The starting design was a nanobody aimed at a response regulator from a Deltaproteobacteria bacterium. It sat with its three CDR loops against a helical stretch of the target rich in arginine and lysine, while its framework reached the segment that follows.

Target sequence: MIHSLAMTGKLKWAFIIDKDEFVRLSLNKILNKYGFQVEEVEDFSQLEKRKKDVQGGIILADMEIDALERELPLLKKWSDRFVLMTPLVTDELNSRLRKIGIHHVIKKPVEPELLKRLIRKITLNGQAKSSSLSKKGASSRFDQKGGERT

Starting nanobody: QVQLQESGGGLVQAGGSLRLSCAASERISDDYIIGWFRQGPGKEREFAAAIDWAFGHQYYADSVKGRFTISRDNDKNTVYLQMNSLKPDDTAVYYCAAGGVDTLEELLSDGGYSYWGQGTQVTVSS

Co-folded model of the target and the binder:
Amino acid sequence: MIHSLAMTGKLKWAFIIDKDEFVRLSLNKILNKYGFQVEEVEDFSQLEKRKKDVQGGIILADMEIDALERELPLLKKWSDRFVLMTPLVTDELNSRLRKIGIHHVIKKPVEPELLKRLIRKITLNGQAKSSSLSKKGASSRFDQKGGERT
Amino acid sequence: QVQLQESGGGLVQAGGSLRLSCAASERISDDYIIGWFRQGPGKEREFAAAIDWAFGHQYYADSVKGRFTISRDNDKNTVYLQMNSLKPDDTAVYYCAAGGVDTLEELLSDGGYSYWGQGTQVTVSS
Repeated sequence: MIHSLAMTGKLKWAFIIDKDEFVRLSLNKILNKYGFQVEEVEDFSQLEKRKKDVQGGIILADMEIDALERELPLLKKWSDRFVLMTPLVTDELNSRLRKIGIHHVIKKPVEPELLKRLIRKITLNGQAKSSSLSKKGASSRFDQKGGERT
Repeated sequence: QVQLQESGGGLVQAGGSLRLSCAASERISDDYIIGWFRQGPGKEREFAAAIDWAFGHQYYADSVKGRFTISRDNDKNTVYLQMNSLKPDDTAVYYCAAGGVDTLEELLSDGGYSYWGQGTQVTVSS
């Protein structure tokens, strides 16, 4: 559950970059409910001052793709936790974003359940990067917590 | 009800390449992960690679990392596994699987996947 991300030792951070005040308010409420500490920032330079918090958190940004291309070094550093919010998601946009290292896109208006699924997937990806996925570490599922898995 | 069909298996010399395909009978749910598992002779089925259907996150077992590439084509409801630099140890039946995987344990095990293909044989000769 999303709550475990925010509860593993301390609350985790979510950073919002969006010029729309109502979007920032809505996201703040959603993310606070999921146990995140939320900070609204204007640009990537403010995130550099917070890089320890960014490392354990997520970034939700509505930015033009030209602006993203100017920030490529930071985007590549944080690509596993950066989420582009956009009103229109197309195959052409996704292809262009992949070339610059953006893997997570969510359509506006941001739906809470879709955001929850995205956060879970970002968490899984982070866990996988810190763990061995080899046969030596892989096993069949036989450790049950209250029942049979499906 | 999703049905999965693997294709692209065959016999190949060591060092060679194969491309596996996994086609779904209908649109795959946005919350699904699509994975490839393999079972070699006398071995348990093991995780090889997976991709998040909606977000494109790729996952690789250490034994195939750098040699295998997983990809997806959402419009065709198909996942691909490009297998390069094949070794005799890669000989196995390769299964495509799909499910609402949420944890690392679910990612790596049979129980995280609700739908399975019939498998396609890959044989790598020395």

The structures here were predicted, and every verdict on binding was computed from them, with nothing measured. Residues are numbered sequentially along each chain, without an antibody numbering scheme.

In the starting model, the target's Lys121 was surrounded by the nanobody's Asp31, Asp52, Phe55, His57 and Val101. The nanobody's Asp102 paired with target Arg120, and its Tyr59 lay against target Leu124, Asn125 and Ala128. Each design below was made from the best one so far, the incumbent, and compared with it. Mutations are always in the nanobody.

The first design combined Asp52→Ala and Phe55→Ser in CDR2. Asp52 had formed a salt bridge with target Lys121, and Phe55 had rested on that lysine and on Leu118. The pair was predicted to impair binding severely, and no reliable pose emerged. Removing a complementary charge and a broad hydrophobic face probably left the lysine poorly held, though the two losses could not be separated. The starting design remained the incumbent.

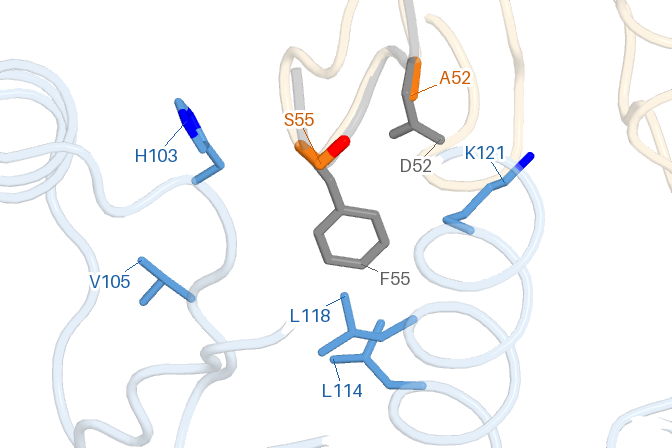
Asp52→Ala and Phe55→Ser near target Leu118 and Lys121, with old side chains in gray, new ones in orange and target residues in blue. Only one of the repeated predictions is pictured each time, with dashes for its possible hydrogen bonds; the text goes by what most predictions agree on, which may be fewer bonds.

Next came His57→Asp in CDR2 with Val101→Pro in CDR3. His57 had touched the target's His104, Lys121, Ile122 and Asn125, hydrogen bonding to His104 and the Lys121 backbone. Val101 had made a backbone hydrogen bond to Lys121. Together the mutations were predicted to improve binding, and both were carried forward. The nanobody adopted a different pose, in which Asp57 formed a salt bridge with Lys121 and a hydrogen bond with Asn125, while Pro101 grazed Arg120 and Leu124. A carboxylate suits those lysine and amide partners, and proline may have stiffened CDR3, but neither mutation was tested alone.

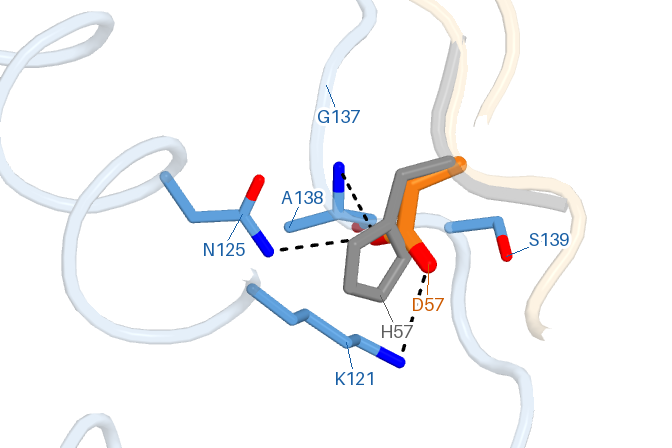
His57→Asp beside target Lys121 and Asn125, with the old nanobody laid onto the new pose.

Ile33→Asp in CDR1 was then paired with Thr103→Val in CDR3. In the incumbent, Ile33 leaned on target Arg120 and Thr103 on target Lys10. The predicted result was a large impairment of binding, with no dependable placement of the nanobody, so both were dropped. An aspartate near an arginine looks attractive, but it gave up hydrophobic bulk here, while valine removed a hydroxyl. Either could have been responsible.

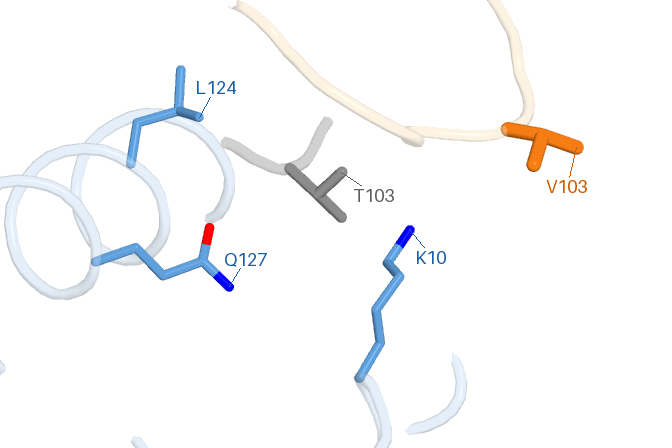
Thr103→Val with target Lys10, Leu124 and Gln127.

Leu104→Ser altered a CDR3 residue that lay against target Gln127 and Leu133 and hydrogen bonded to Gln127 through the backbone. This alone was predicted to impair binding greatly, leaving the pose uncertain, and leucine stayed. Serine can make the same backbone bond, so the likelier loss was the nonpolar surface of the leucine side chain.

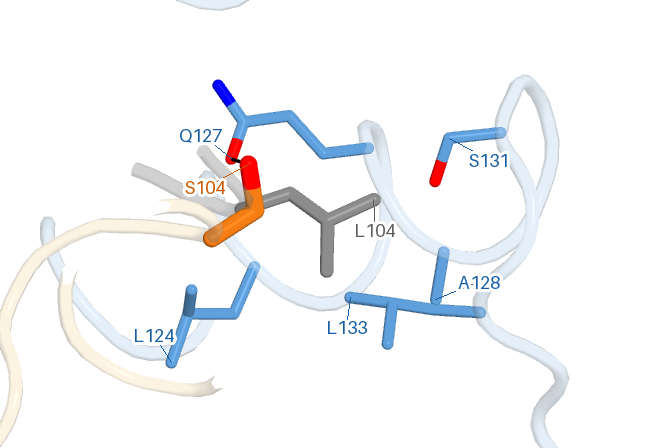
Leu104→Ser among target Leu124, Gln127, Ala128 and Leu133.

Asp57→Phe replaced the carboxylate that engaged target Lys121 and Asn125. Predicted binding was badly impaired, and the complex could not be modelled with confidence. A phenyl ring can lie along a lysine, but it offers neither the charge nor the hydrogen bond acceptor that this pose apparently relied on. Asp57 was retained.

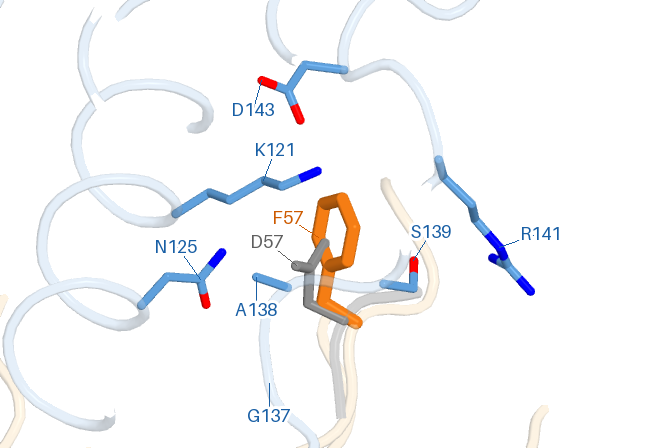
Asp57→Phe near target Lys121 and Asn125.

The following design joined Gln58→Thr in CDR2 to Gly100→Glu in CDR3. Gln58 had only brushed target Ser134, Lys136 and Gly137, and Gly100 had been in slight contact with Arg120. The combination was predicted to impair binding sharply and was set aside. It gave no trustworthy pose, and such faint original contacts did not explain the result or show which mutation caused it.

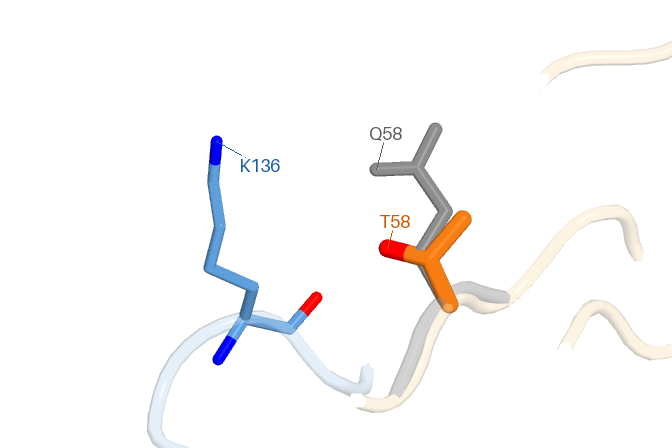
Gln58→Thr beside target Lys136.

Asp52→Tyr changed a CDR2 residue that, in the incumbent's pose, formed a salt bridge with target Arg120. The mutation was predicted to improve binding, and this design became the incumbent. Tyr52 lay against Arg117, Arg120 and Lys121 and hydrogen bonded to the Arg117 backbone. Arg120 also gained a backbone hydrogen bond with the nanobody's Pro101 and a salt bridge with its Asp102. Elsewhere, the nanobody's Phe55 left target Asp143, and its Arg72 no longer sat close to the like charge of target Arg141.

Arginine and lysine have long aliphatic stems that pack well against an aromatic ring. Tyrosine probably took advantage of these, while Asp102 took over the charge pairing.

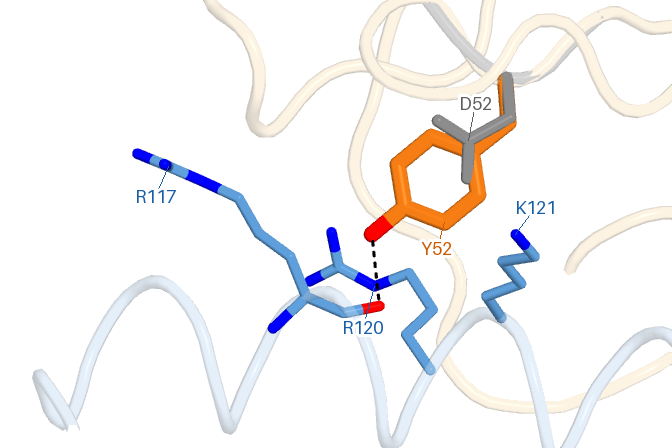
Asp52→Tyr among target Arg117, Arg120 and Lys121, with the old nanobody laid onto the new pose.

Thr103→Ser removed a methyl group from the CDR3 residue resting on target Lys10. This was predicted to impair binding, and threonine was kept. The pose shifted, and Ser103 lost Lys10 and only skimmed Leu124 and Gln127. The hydroxyl alone seemed insufficient, perhaps because the methyl added packing or steadied the loop.

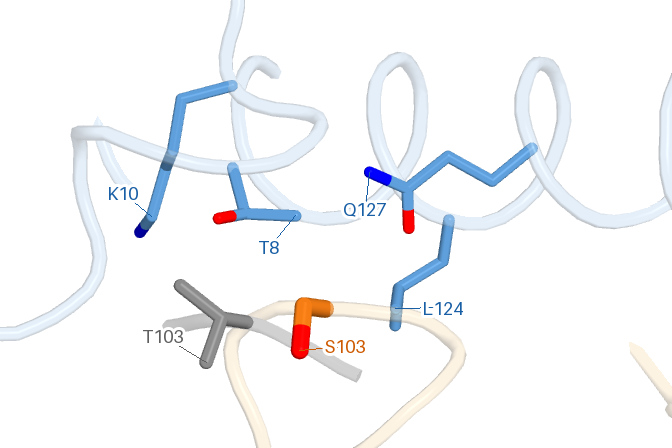
Thr103→Ser with target Thr8, Lys10, Leu124 and Gln127.

Thr103→Gln put a longer polar side chain at the same Lys10 contact. Here the prediction was for heavily impaired binding, so the incumbent stood. Gln103 settled against target Leu5 in a shifted pose, and the nanobody's Tyr52 lost its packing on Arg117. A flexible, unbranched residue may have fitted poorly enough to disturb contacts made by another loop.

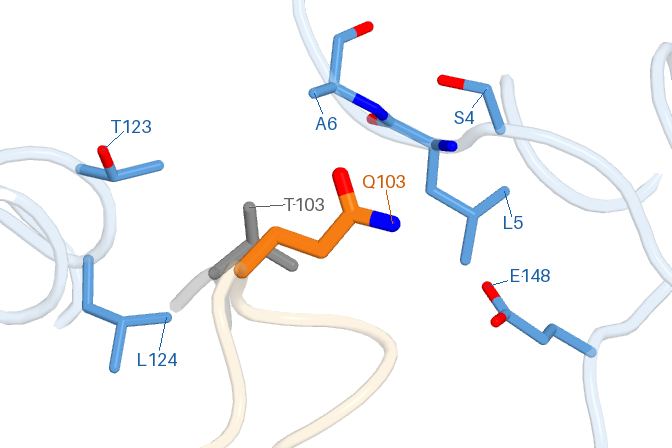
Thr103→Gln near target Leu5, Thr123 and Leu124.

Asp30→Ser in CDR1 was tried with Asp57→Tyr. Asp30 had lain against target Arg117, and Asp57 still held Lys121 and Asn125. These mutations were predicted to impair binding drastically, yielded no convincing pose and were discarded. The earlier phenylalanine result made position 57 the likelier cause, since a ring again displaced the carboxylate, but a contribution from Ser30 could not be excluded.

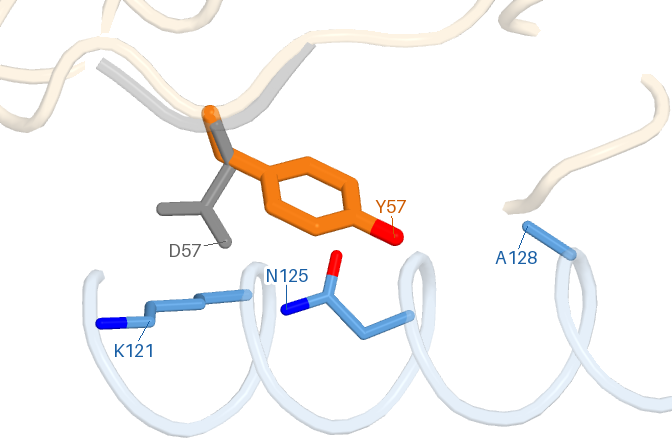
Asp57→Tyr beside target Lys121, Asn125 and Ala128.

Another design carried Phe55→Val and Thr103→Asp. Phe55 had spread across target Arg117, Leu118 and Lys121, while Thr103 touched Lys10. A major impairment of binding was predicted, without a well-defined pose, and neither mutation was adopted. Valine would cover less of the helix than phenylalanine, and aspartate lacks threonine's branched shape despite complementing the lysine's charge. The blame could not be divided between them.

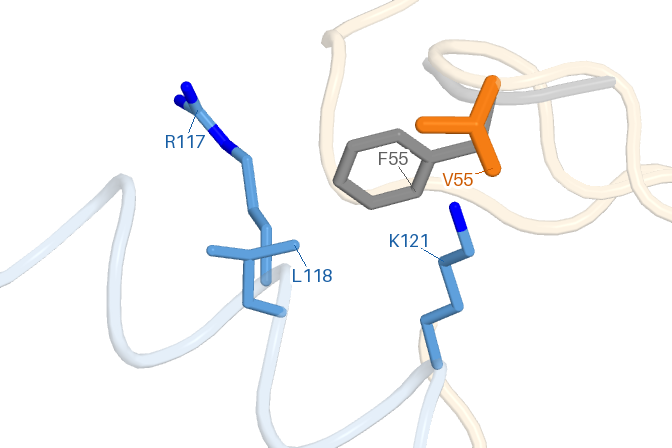
Phe55→Val against target Arg117, Leu118 and Lys121.

Thr103→Val then appeared by itself, swapping the hydroxyl for a methyl in the residue touching target Lys10. It was predicted to impair binding profoundly, with no credible pose, and was not kept. Valine is nearly the same shape as threonine, so the hydroxyl probably mattered, although the contacts did not show how. Taken with serine and glutamine, this suggested that the position needed both a compact branch and a polar group.

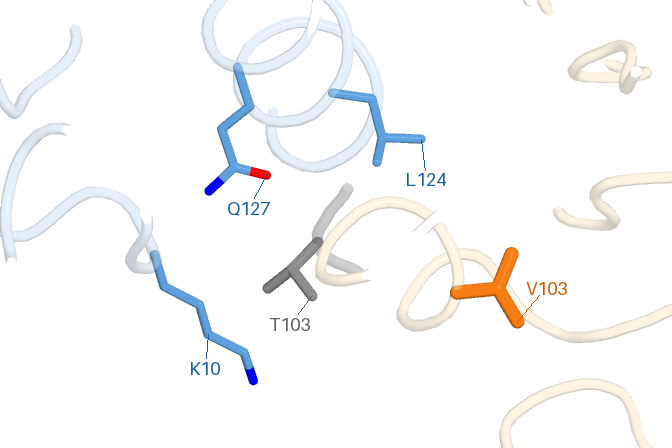
Thr103→Val as a single mutation, with target Lys10, Leu124 and Gln127.

Gly100→Glu was combined with Asp110→Gln, both in CDR3. Gly100 had made only glancing contact with target Arg120, and Asp110 had no consistent partner on the target. Binding was predicted to improve, and both mutations entered the incumbent. In a shifted pose, Glu100 formed a salt bridge with Arg120, while Gln110 still made no lasting contact.

The new charge pair was the most visible explanation, but an indirect effect of Gln110 remained possible. The same glutamate had fared badly alongside Gln58→Thr, before Tyr52 was present, so either its companion mutation or the surrounding interface seems to have mattered.

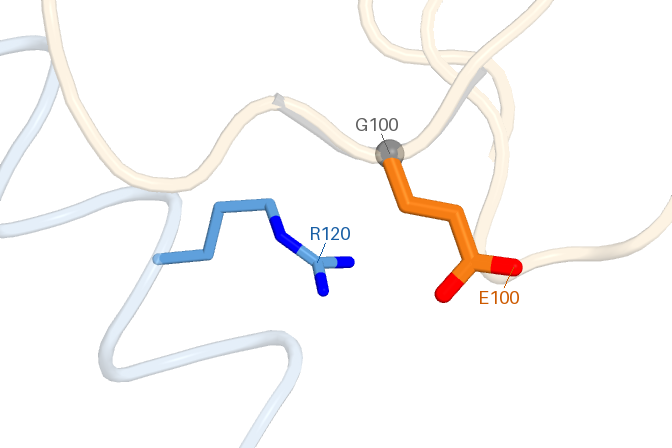
Gly100→Glu beside target Arg120.

Leu104→Arg changed the CDR3 residue that rested on target Gln127 and made a backbone hydrogen bond to it. The substitution was predicted to impair binding strongly, leaving the incumbent in place. Arg104 preserved both interactions and also reached Ala128, and the nanobody's Asp30 gained a salt bridge with Arg117. However, the pose moved, and the nanobody's Leu107 came away from target Leu124. The added contacts evidently did not compensate. As with serine, giving up a nonpolar side chain probably weakened the way CDR3 sat on the target.

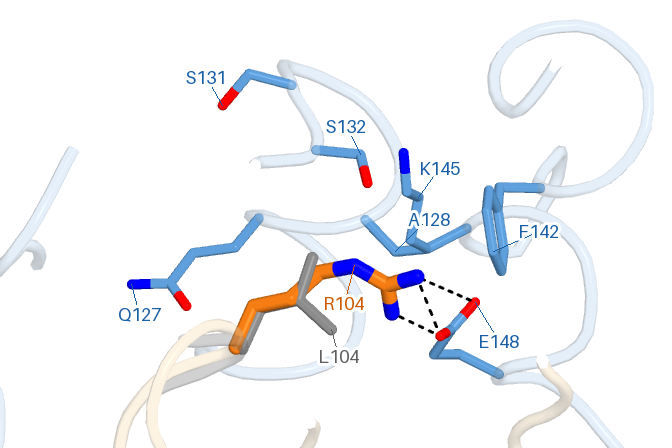
Leu104→Arg near target Gln127, Ala128, Ser131 and Ser132.

Tyr52→Val replaced the ring that lay against target Arg117, Arg120 and Lys121 and hydrogen bonded to Arg120 and the Arg117 backbone. Modelling predicted a steep impairment of binding and found no reliable arrangement, so Tyr52 stayed. Valine offered neither tyrosine's reach and hydroxyl nor the original aspartate's charge, which probably left it little means of engaging this basic cluster.

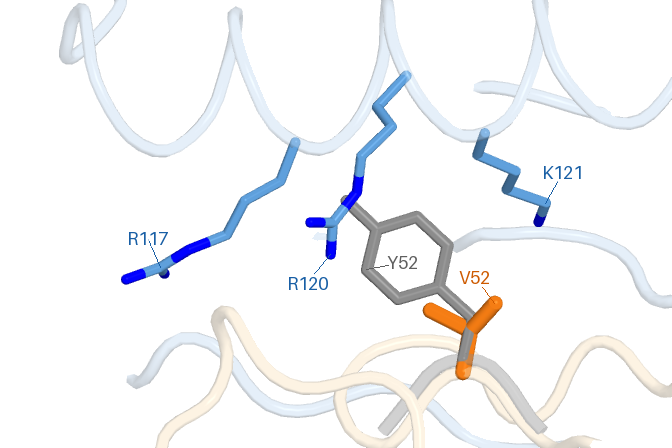
Tyr52→Val among target Arg117, Arg120 and Lys121.

Gly56→Arg added a long, charged side chain at a CDR2 position with no regular target contact. Predicted binding was essentially unchanged, and the incumbent was retained. The pose shifted, with Arg56 just brushing target Arg141, Asp143, Gly146 and Gly147. The position appeared to have room for a large residue but no firm partner for this one.

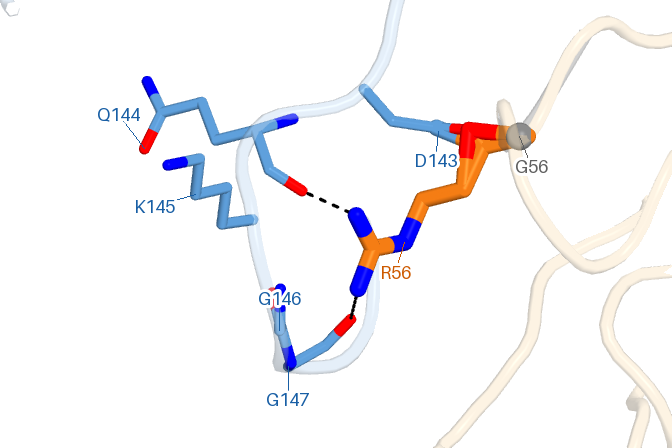
Gly56→Arg near target Asp143, Gly146 and Gly147.

Asp30→Asn was tested together with Gly56→Ser. Asp30 had rested on target Arg117, while Gly56 had no steady partner. This design was predicted to leave binding about the same and did not displace the incumbent. Asn30 kept the Arg117 contact, Ser56 grazed Gly137, and the nanobody's Tyr59 picked up packing against Ala128. A neutral residue of similar size seemed adequate at position 30, at least in this pairing.

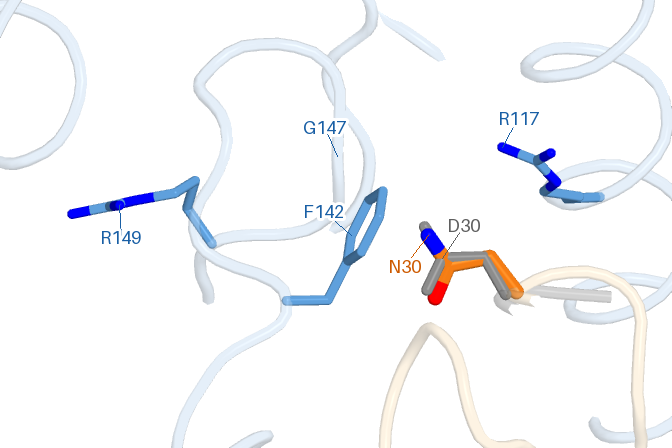
Asp30→Asn with target Arg117, Phe142, Gly147 and Arg149.

The best design overall therefore carried Asp52→Tyr, His57→Asp, Gly100→Glu, Val101→Pro and Asp110→Gln. It was predicted to bind far better than the starting nanobody, although confidence in the modelled interface was only moderate.

Final nanobody: QVQLQESGGGLVQAGGSLRLSCAASERISDDYIIGWFRQGPGKEREFAAAIYWAFGDQYYADSVKGRFTISRDNDKNTVYLQMNSLKPDDTAVYYCAAGEPDTLEELLSQGGYSYWGQGTQVTVSS

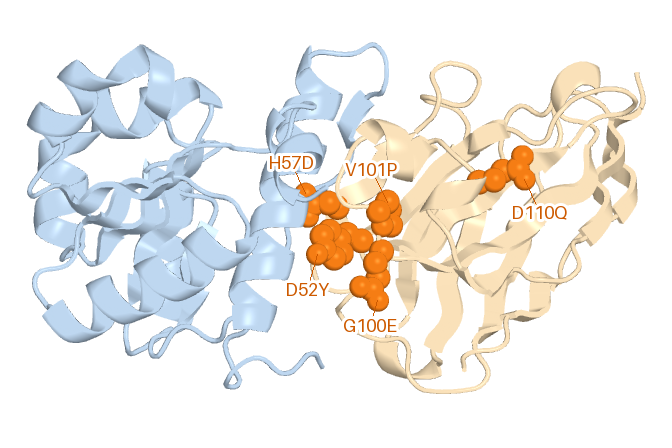
The whole final complex, with the target in pale blue, the nanobody in pale orange and side chains that differ from the start as orange spheres.

For this target, the predictions favored a binder that met the basic helix with both aromatic packing and well-placed acids. The nanobody's Tyr52 and Phe55 covered target Arg117, Leu118, Arg120 and Lys121 between them. Around the rings, its Asp31 paired with target Arg117, Glu100 and Asp102 with Arg120, and Asp57 with Lys121 and Asn125. Farther along, the nanobody's Leu104, Leu107 and Leu108 supplied nonpolar contact with target Gln127, Leu124 and Leu133, respectively, although only Leu104 was tested. Nanobody position 103 favored threonine over every alternative tried, while positions 30 and 56 looked more permissive.

The predictions argued against a small aliphatic residue at nanobody position 52, a phenylalanine or probably a tyrosine in place of Asp57, and serine or arginine in place of Leu104. Shrinking Phe55 also looked risky, though it was only tried alongside other mutations. Acids were best placed where they could reach a specific arginine or lysine without displacing the side chains that packed against the target.